User: The target is cell division protein ZapA from Massilia sp. Root418.

Target sequence: MQEEIVMLDLNPSFTYDDVTRSLNEHIEFTASLVRDYRTQGKPGEARLLANSLSGAFALWERITRGQQRKDDALRLEQAIGRLQAEATPG

Starting nanobody sequence: DVQLVESGGGVVQPGGSLRLSCVASGYTLRGFVLGWYRQAPGKEREKVAHIASPQYTSYADSAKGRFTISRDESKNTVYLQMNSLRPEDTAAYYCRAETYVTGIDYWGQGTLVTVSS

In silico complex, binder last:
Amino acid sequence: MQEEIVMLDLNPSFTYDDVTRSLNEHIEFTASLVRDYRTQGKPGEARLLANSLSGAFALWERITRGQQRKDDALRLEQAIGRLQAEATPG
Amino acid sequence: DVQLVESGGGVVQPGGSLRLSCVASGYTLRGFVLGWYRQAPGKEREKVAHIASPQYTSYADSAKGRFTISRDESKNTVYLQMNSLRPEDTAAYYCRAETYVTGIDYWGQGTLVTVSS
Repeated sequence: MQEEIVMLDLNPSFTYDDVTRSLNEHIEFTASLVRDYRTQGKPGEARLLANSLSGAFALWERITRGQQRKDDALRLEQAIGRLQAEATPG
Repeated sequence: DVQLVESGGGVVQPGGSLRLSCVASGYTLRGFVLGWYRQAPGKEREKVAHIASPQYTSYADSAKGRFTISRDESKNTVYLQMNSLRPEDTAAYYCRAETYVTGIDYWGQGTLVTVSS
């Protein structure tokens, strides 16, 4: 009886949708900052921000291992790649 | 088809406050970066603020400390609280909803803010 109550009181964990939404929000905000730095004539800062998303994606892959939806991973990786290309100075 | 409708504009004295609202219909704003832009007569449209989530906000230098952007997912609405208004804040204010990941970009038709004595 008491052990069942303790199990029912387990803290909620992050779901796949929770962590995927968090990465999506981070990409969206980082994109807005990259564009801000570019309009300020700061392409080095833009590139550093965009490149940081590779680490965020790697963390998402680790957290979601075994649960990934193929379309989500492709879409998020492609969005990050596009942003990194936009941040590369010409 | 998504429609963004701004409201809350009007005429206010310097030092006054206004709260702008932007309600979306036809689509949920979840996942969008929401923003407020403004255009004064004879000037280019400029960003005032944008928000992806409560932890992810950005403001133009001219708005920092005076304006606050927020969103209410349950009402599908983004707000701009404008305090300590100045005559140079006079402009048409536009709501924007965009996603970088999927390339969506929507604009409202604007609401006029006039700050004058």

All structures and binding outcomes here are computed, not measured.

What happens with glutamine in place of the binder's Tyr100 and phenylalanine in place of its Val101?

Advisor: In CDR3, Tyr100 lies against target Ala31, Arg35, Ala79, Arg82, Leu83 and Glu86, hydrogen-bonding to the last two. Val101 meets target Glu28, Arg75 and Ala79, and both residues bond to Glu28 through their backbones. The design ranks far lower than the start, which remains the incumbent. No reliable pose emerges, so contacts cannot show which substitution is responsible.

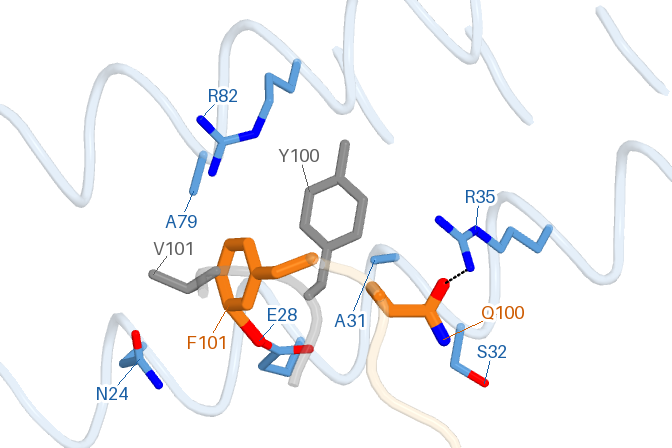
Gln100 and Phe101 near target Glu28, Ala31 and Arg82, with old side chains gray, new ones orange and target residues blue. Throughout, dashed lines are the polar contacts of just the one model drawn; some don't hold up in repeat predictions, and the text doesn't count them.

User: What about leucine in place of Tyr56 and phenylalanine in place of Tyr100?

Advisor: Tyr56, in CDR2, touches target Glu25, His26 and Phe29, with a hydrogen bond to His26, while Tyr100 bonds to target Leu83 and Glu86. This design ranks higher and becomes the incumbent. Leu56 keeps Glu25 and Phe29, Phe100 rests against target Ala31, Ala79, Arg82 and Leu83, and binder Lys47 gains a hydrogen bond to target Ser32. The tyrosine hydroxyls appear dispensable, perhaps because their bonds scarcely repay the cost of shedding water.

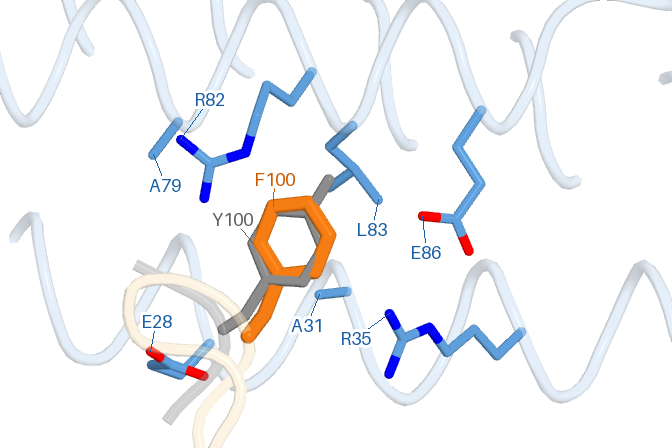
Phenylalanine in place of Tyr100, among target Ala31, Ala79, Arg82 and Leu83.

User: And leucine in place of Phe100?

Advisor: The ring covers target Ala31, Ala79, Arg82 and Leu83. Leucine comes out far behind in the prediction, with no dependable pose. Hydrophobicity alone seems insufficient, and this patch probably needs a broad, flat ring.

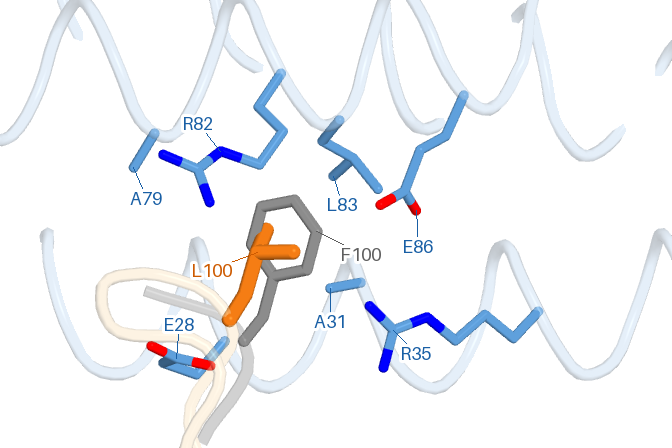
Leucine in place of Phe100, with target Ala31, Ala79 and Leu83.

User: How does aspartate in place of the binder's Gly31 fare?

Advisor: This CDR1 glycine only grazes target Asn24 and Glu28. The predicted effect is negative. Aspartate brushes the same residues and target Arg21 without forming a salt bridge. The loop may need glycine's flexibility, or the charge may sit poorly near Glu28.

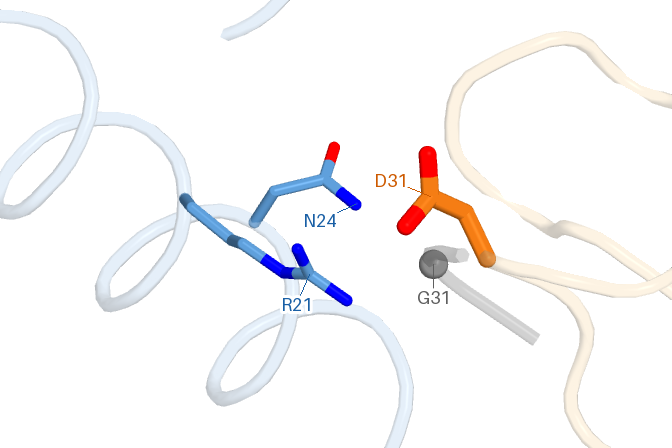
Aspartate in place of Gly31, beside target Arg21 and Asn24.

User: What does threonine in place of Phe100 do?

Advisor: Phe100 spans the target patch from Ala31 to Leu83. The design ranks far lower and cannot be placed with confidence. A small, polar, branched side chain presumably leaves much of that surface uncovered.

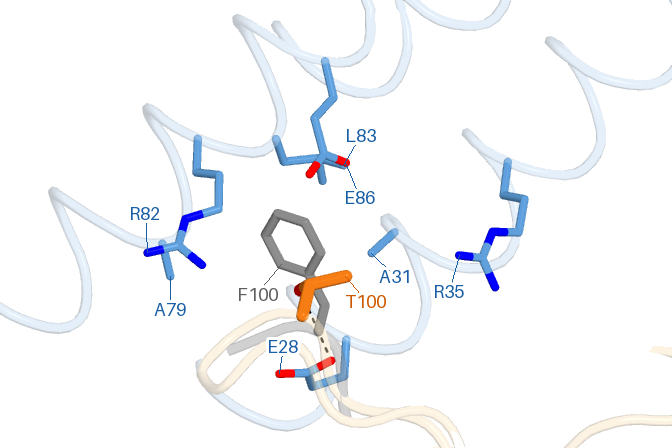
Threonine in place of Phe100, with target Ala31, Arg82 and Leu83.

User: What about methionine in place of Val101?

Advisor: In the incumbent, Val101 touches target Arg75, and its backbone bonds to target Glu28 and Arg82. Methionine comes out ahead and is carried forward. It keeps both bonds and trades Arg75 for target Asn24, Ile27 and Ala79. Its longer, flexible chain probably reaches nonpolar surface that valine cannot.

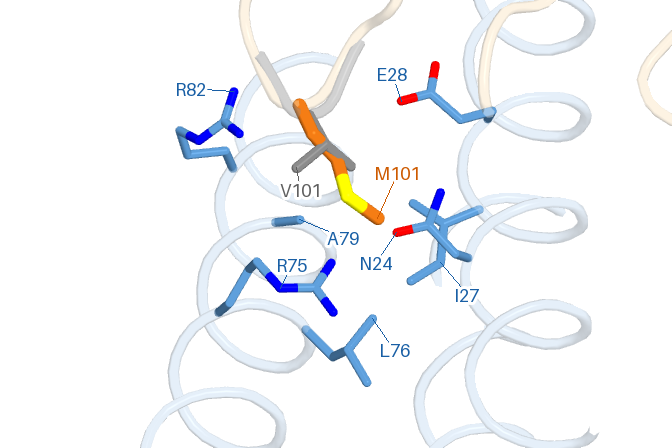
Methionine in place of Val101, among target Asn24, Ile27, Arg75 and Ala79.

User: And asparagine in place of Thr99, with glutamate in place of Gly103?

Advisor: Within CDR3, Thr99 skims target Glu28 and Gly103 has no lasting contact. The predicted effect is positive, and both substitutions join the incumbent. Asn99 still only skims Glu28, while Glu103 forms a salt bridge with target Arg82. Hydrogen bonds also appear from binder Glu98 to target Ser32 and from the Phe100 backbone to Arg82. The charge pair is a plausible explanation, though neither substitution is tested alone.

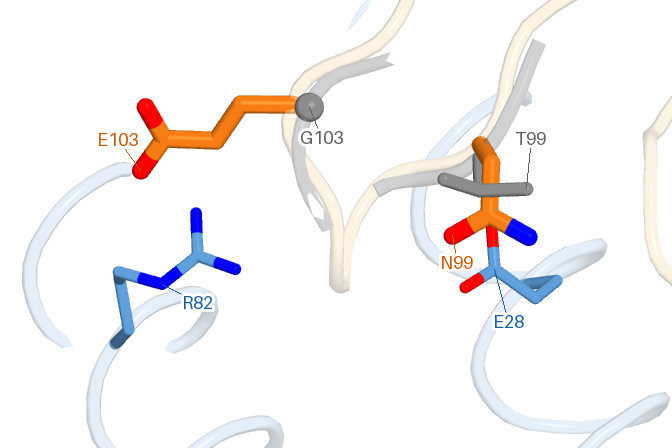
Asparagine and glutamate in place of Thr99 and Gly103, with target Glu28 and Arg82.

User: What follows from isoleucine in place of Thr57 and asparagine in place of Ser58?

Advisor: In CDR2, Thr57 lightly brushes target Phe29 and Ser58 rests on it. The design ranks about level, so the incumbent stays. Ile57 remains peripheral, and Asn58 adds contact with target Leu33 to no evident benefit.

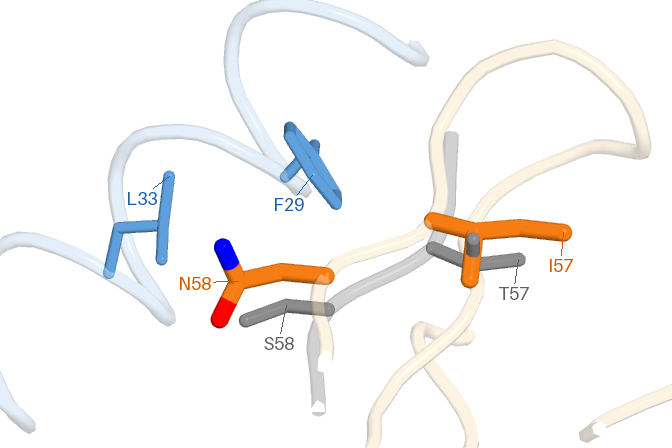
Isoleucine and asparagine in place of Thr57 and Ser58, near target Phe29 and Leu33.

User: And asparagine in place of Ser58 by itself?

Advisor: Serine contacts only target Phe29. The prediction is essentially unchanged, and serine is kept. Asparagine again reaches target Leu33, but a polar amide probably gains little against a hydrocarbon side chain.

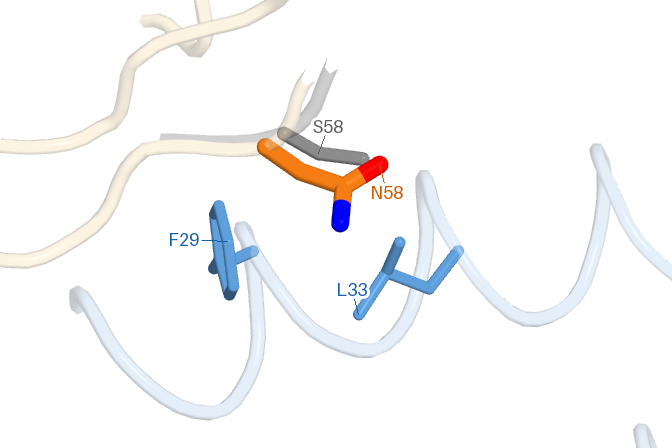
Asparagine in place of Ser58, beside target Phe29 and Leu33.

User: What if serine in place of Pro54 accompanies asparagine in place of Ser58?

Advisor: Pro54, in CDR2, has no persistent target contact, while Ser58 lies on target Phe29. The pair falls far behind, without a trustworthy pose. Because Asn58 alone is neutral, suspicion falls on losing the proline, whose rigid ring may hold the loop in shape.

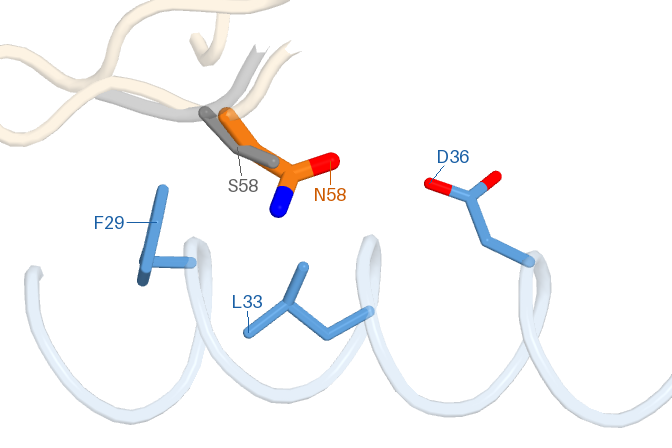
Asparagine in place of Ser58, with target Phe29, Leu33 and Asp36.

User: How about isoleucine in place of His50 and glutamate in place of Gln55?

Advisor: In CDR2, His50 touches target Phe29, Ser32 and Leu33 and hydrogen-bonds to Ser32, whereas Gln55 has no stable partner. The design ranks higher and takes over as incumbent. Ile50 keeps just Phe29 and Leu33, and Glu55 is also unpartnered. A nonpolar side chain may suit that hydrophobic pair better than histidine does, but a contribution from Glu55 cannot be excluded.

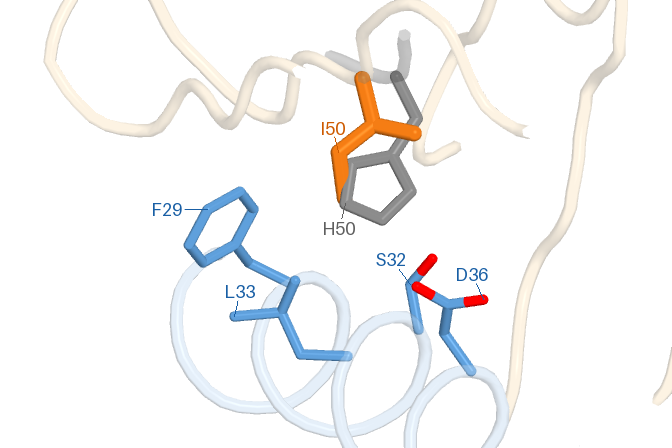
Isoleucine in place of His50, with target Phe29, Ser32 and Leu33.

User: What about leucine in place of both Ala52 and Met101?

Advisor: Ala52, in CDR2, sits on target Phe29, and Met101 meets target Asn24, Ile27 and Ala79. The predicted effect is negative. Leu52 adds target Glu25, but binder Leu56 loses Glu25 and binder Ser58 loses Phe29. Leu101 touches target Asn24 and Glu28, giving up Ile27 and Ala79. Crowding in CDR2, shorter reach in CDR3 or both could be responsible.

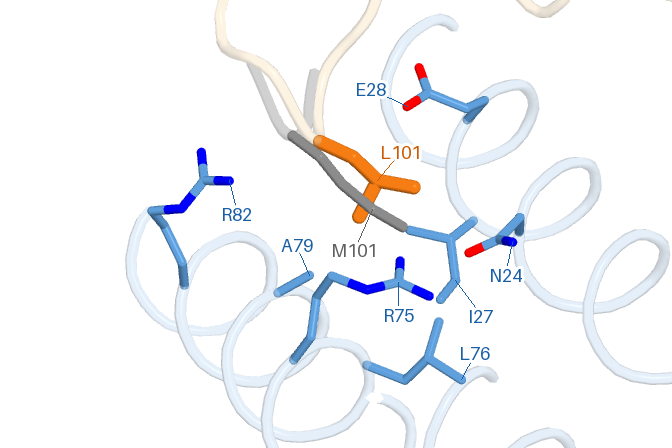
Leucine in place of Met101, among target Asn24, Ile27, Glu28 and Ala79.

User: And valine in place of Ile50, with isoleucine in place of Leu56?

Advisor: Ile50 lies against target Phe29 and Leu33, and Leu56 against target Glu25 and Phe29. This design comes out behind. Val50 makes only glancing contacts, and Ile56 retains just Phe29. Both substitutions preserve hydrophobicity, which suggests that length and branching matter here too.

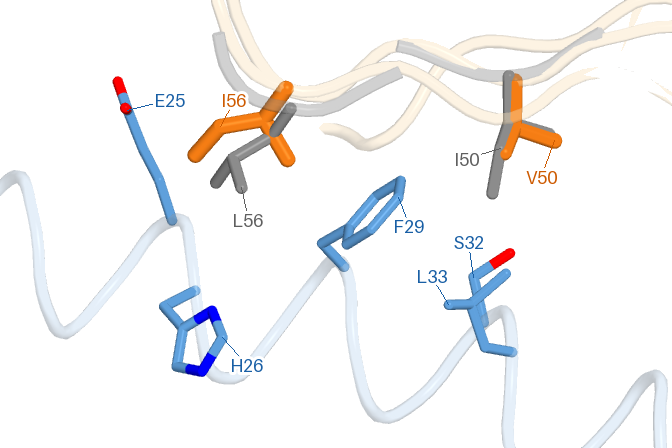
Valine and isoleucine in place of Ile50 and Leu56, near target Glu25, Phe29 and Leu33.

User: What happens with isoleucine in place of Ser58 and serine in place of Glu98?

Advisor: Ser58 touches target Phe29, and Glu98, in CDR3, hydrogen-bonds to target Ser32. The design ranks far lower. Ile58 adds target Leu33, while Ser98 loses the bond and merely grazes target Glu28. Serine may be too short to replace glutamate, although isoleucine could share the blame.

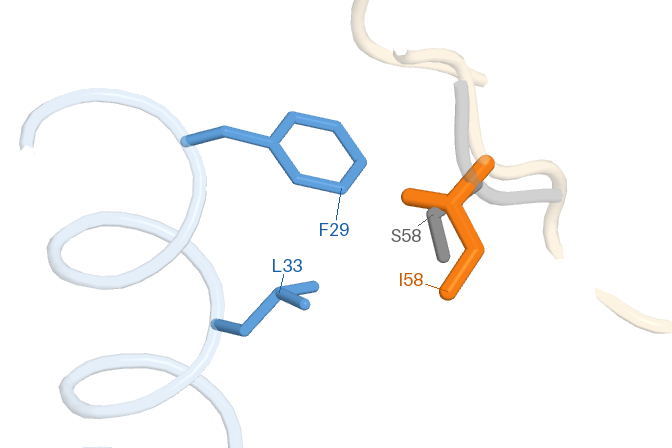
Isoleucine in place of Ser58, beside target Phe29 and Leu33.

User: How does the binder fare with tyrosine in place of Val33 and lysine in place of Asn99?

Advisor: Val33, in CDR1, rests against target Glu28, which Asn99 only brushes. The predicted effect is strongly negative, and the pose is too uncertain to supply contacts. Tyrosine might crowd the spot where the CDR3 backbone meets Glu28, but its effect cannot be separated from lysine's.

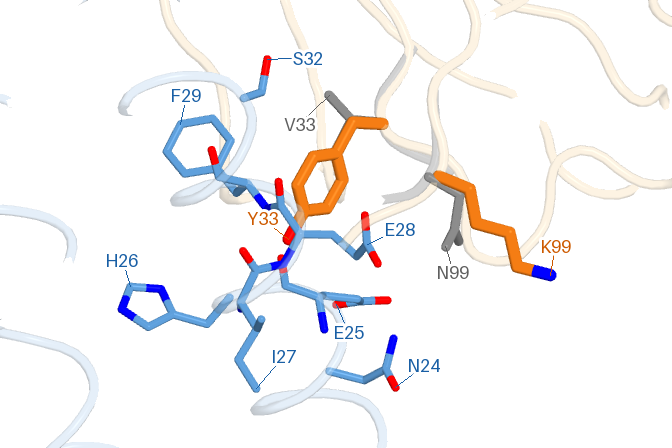
Tyrosine and lysine in place of Val33 and Asn99, overlaid on the earlier design's pose near target Glu25, Glu28 and Phe29.

User: What about serine in place of Thr57 and leucine in place of Phe100?

Advisor: Thr57 skims target Phe29, and Phe100 now covers target Ala31, Arg35, Ala79, Arg82 and Leu83. The design comes out far behind. Ser57 still skims Phe29, but Leu100 retains only a backbone bond to target Glu28. Binder Ile50 loses target Leu33, and a salt bridge gained between binder Glu98 and Arg35 does not compensate. As leucine alone also ranks far lower, the missing ring is the likely cause.

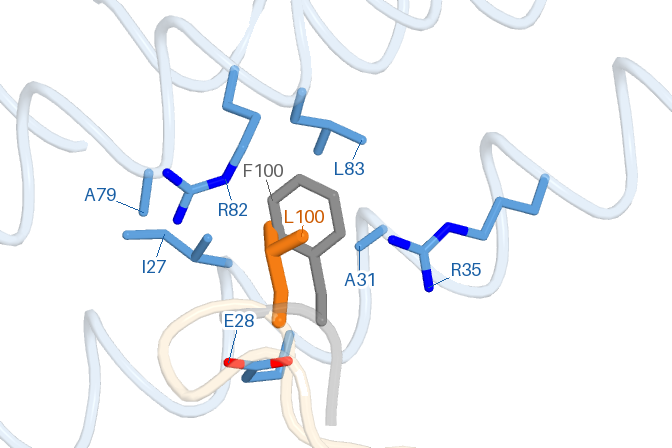
Leucine in place of Phe100, with target Glu28, Ala31, Arg35 and Leu83.

User: And tyrosine in place of Gly31, with isoleucine in place of Phe100?

Advisor: Binder Gly31 hardly reaches target Glu28, while Phe100 occupies the patch around target Ala79 and Leu83. This design ranks far lower. Tyr31 meets target Arg21 and Asn24. Ile100 keeps its backbone bonds and touches target Glu28, Ala31 and Leu83, but no longer covers Arg35, Ala79 or Arg82. Binder Glu98 again pairs with Arg35, and Ile50 loses target Leu33. Binder Arg30 and Arg96 also approach target Arg21 and Arg35, respectively, so repulsion may compound the poorer packing.

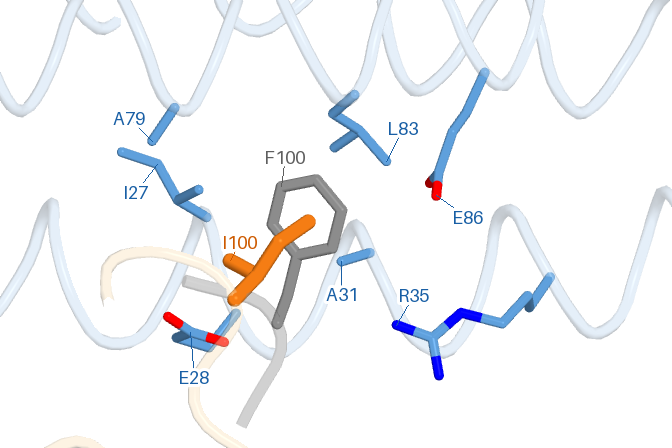
Isoleucine in place of Phe100, among target Glu28, Ala31, Arg35 and Leu83.

User: Which design is best overall?

Advisor: The incumbent carrying Ile50, Glu55, Leu56, Asn99, Phe100, Met101 and Glu103 ranks far higher than the start, with a confidently predicted interface.

Its sequence: DVQLVESGGGVVQPGGSLRLSCVASGYTLRGFVLGWYRQAPGKEREKVAIIASPELTSYADSAKGRFTISRDESKNTVYLQMNSLRPEDTAAYYCRAENFMTEIDYWGQGTLVTVSS

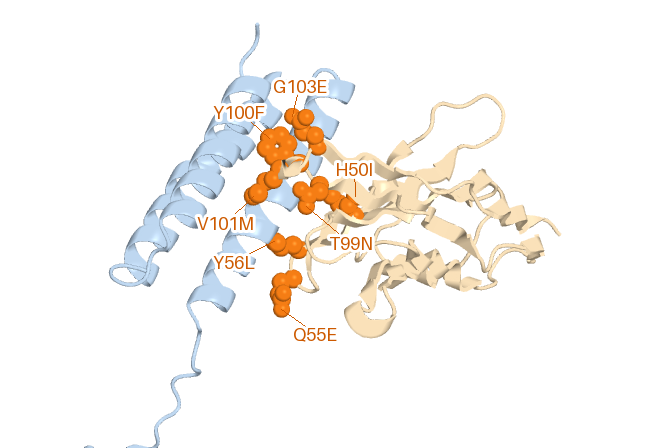
The final complex, with the target pale blue, the binder pale orange and side chains that differ from the start as orange spheres.

User: What does this target want from a binder?

Advisor: Most clearly, the predictions favor an aromatic ring at binder position 100, with phenylalanine covering the helical surface formed by target Ala31, Arg35, Ala79, Arg82 and Leu83. Beside it, they favor a long, flexible methionine at 101 that reaches target Ile27, with the backbone at both positions bonded to target Glu28.

Around target Phe29 and Leu33, they favor closely fitted nonpolar side chains, the binder's Ile50 and Leu56, alongside small Ala52 and Ser58. The best design also keeps compact Val33 against target Glu28 and has three polar links: framework Lys47 to target Asp36, Glu98 to target Ser32, and Glu103 to target Arg82.

The predictions argue against aliphatic or small polar residues at binder position 100, aspartate at 31 and probably the loss of Pro54. Less certainly, since these substitutions come in pairs, they discourage extra bulk at 33 or 52 and shorter side chains at 50 or 98.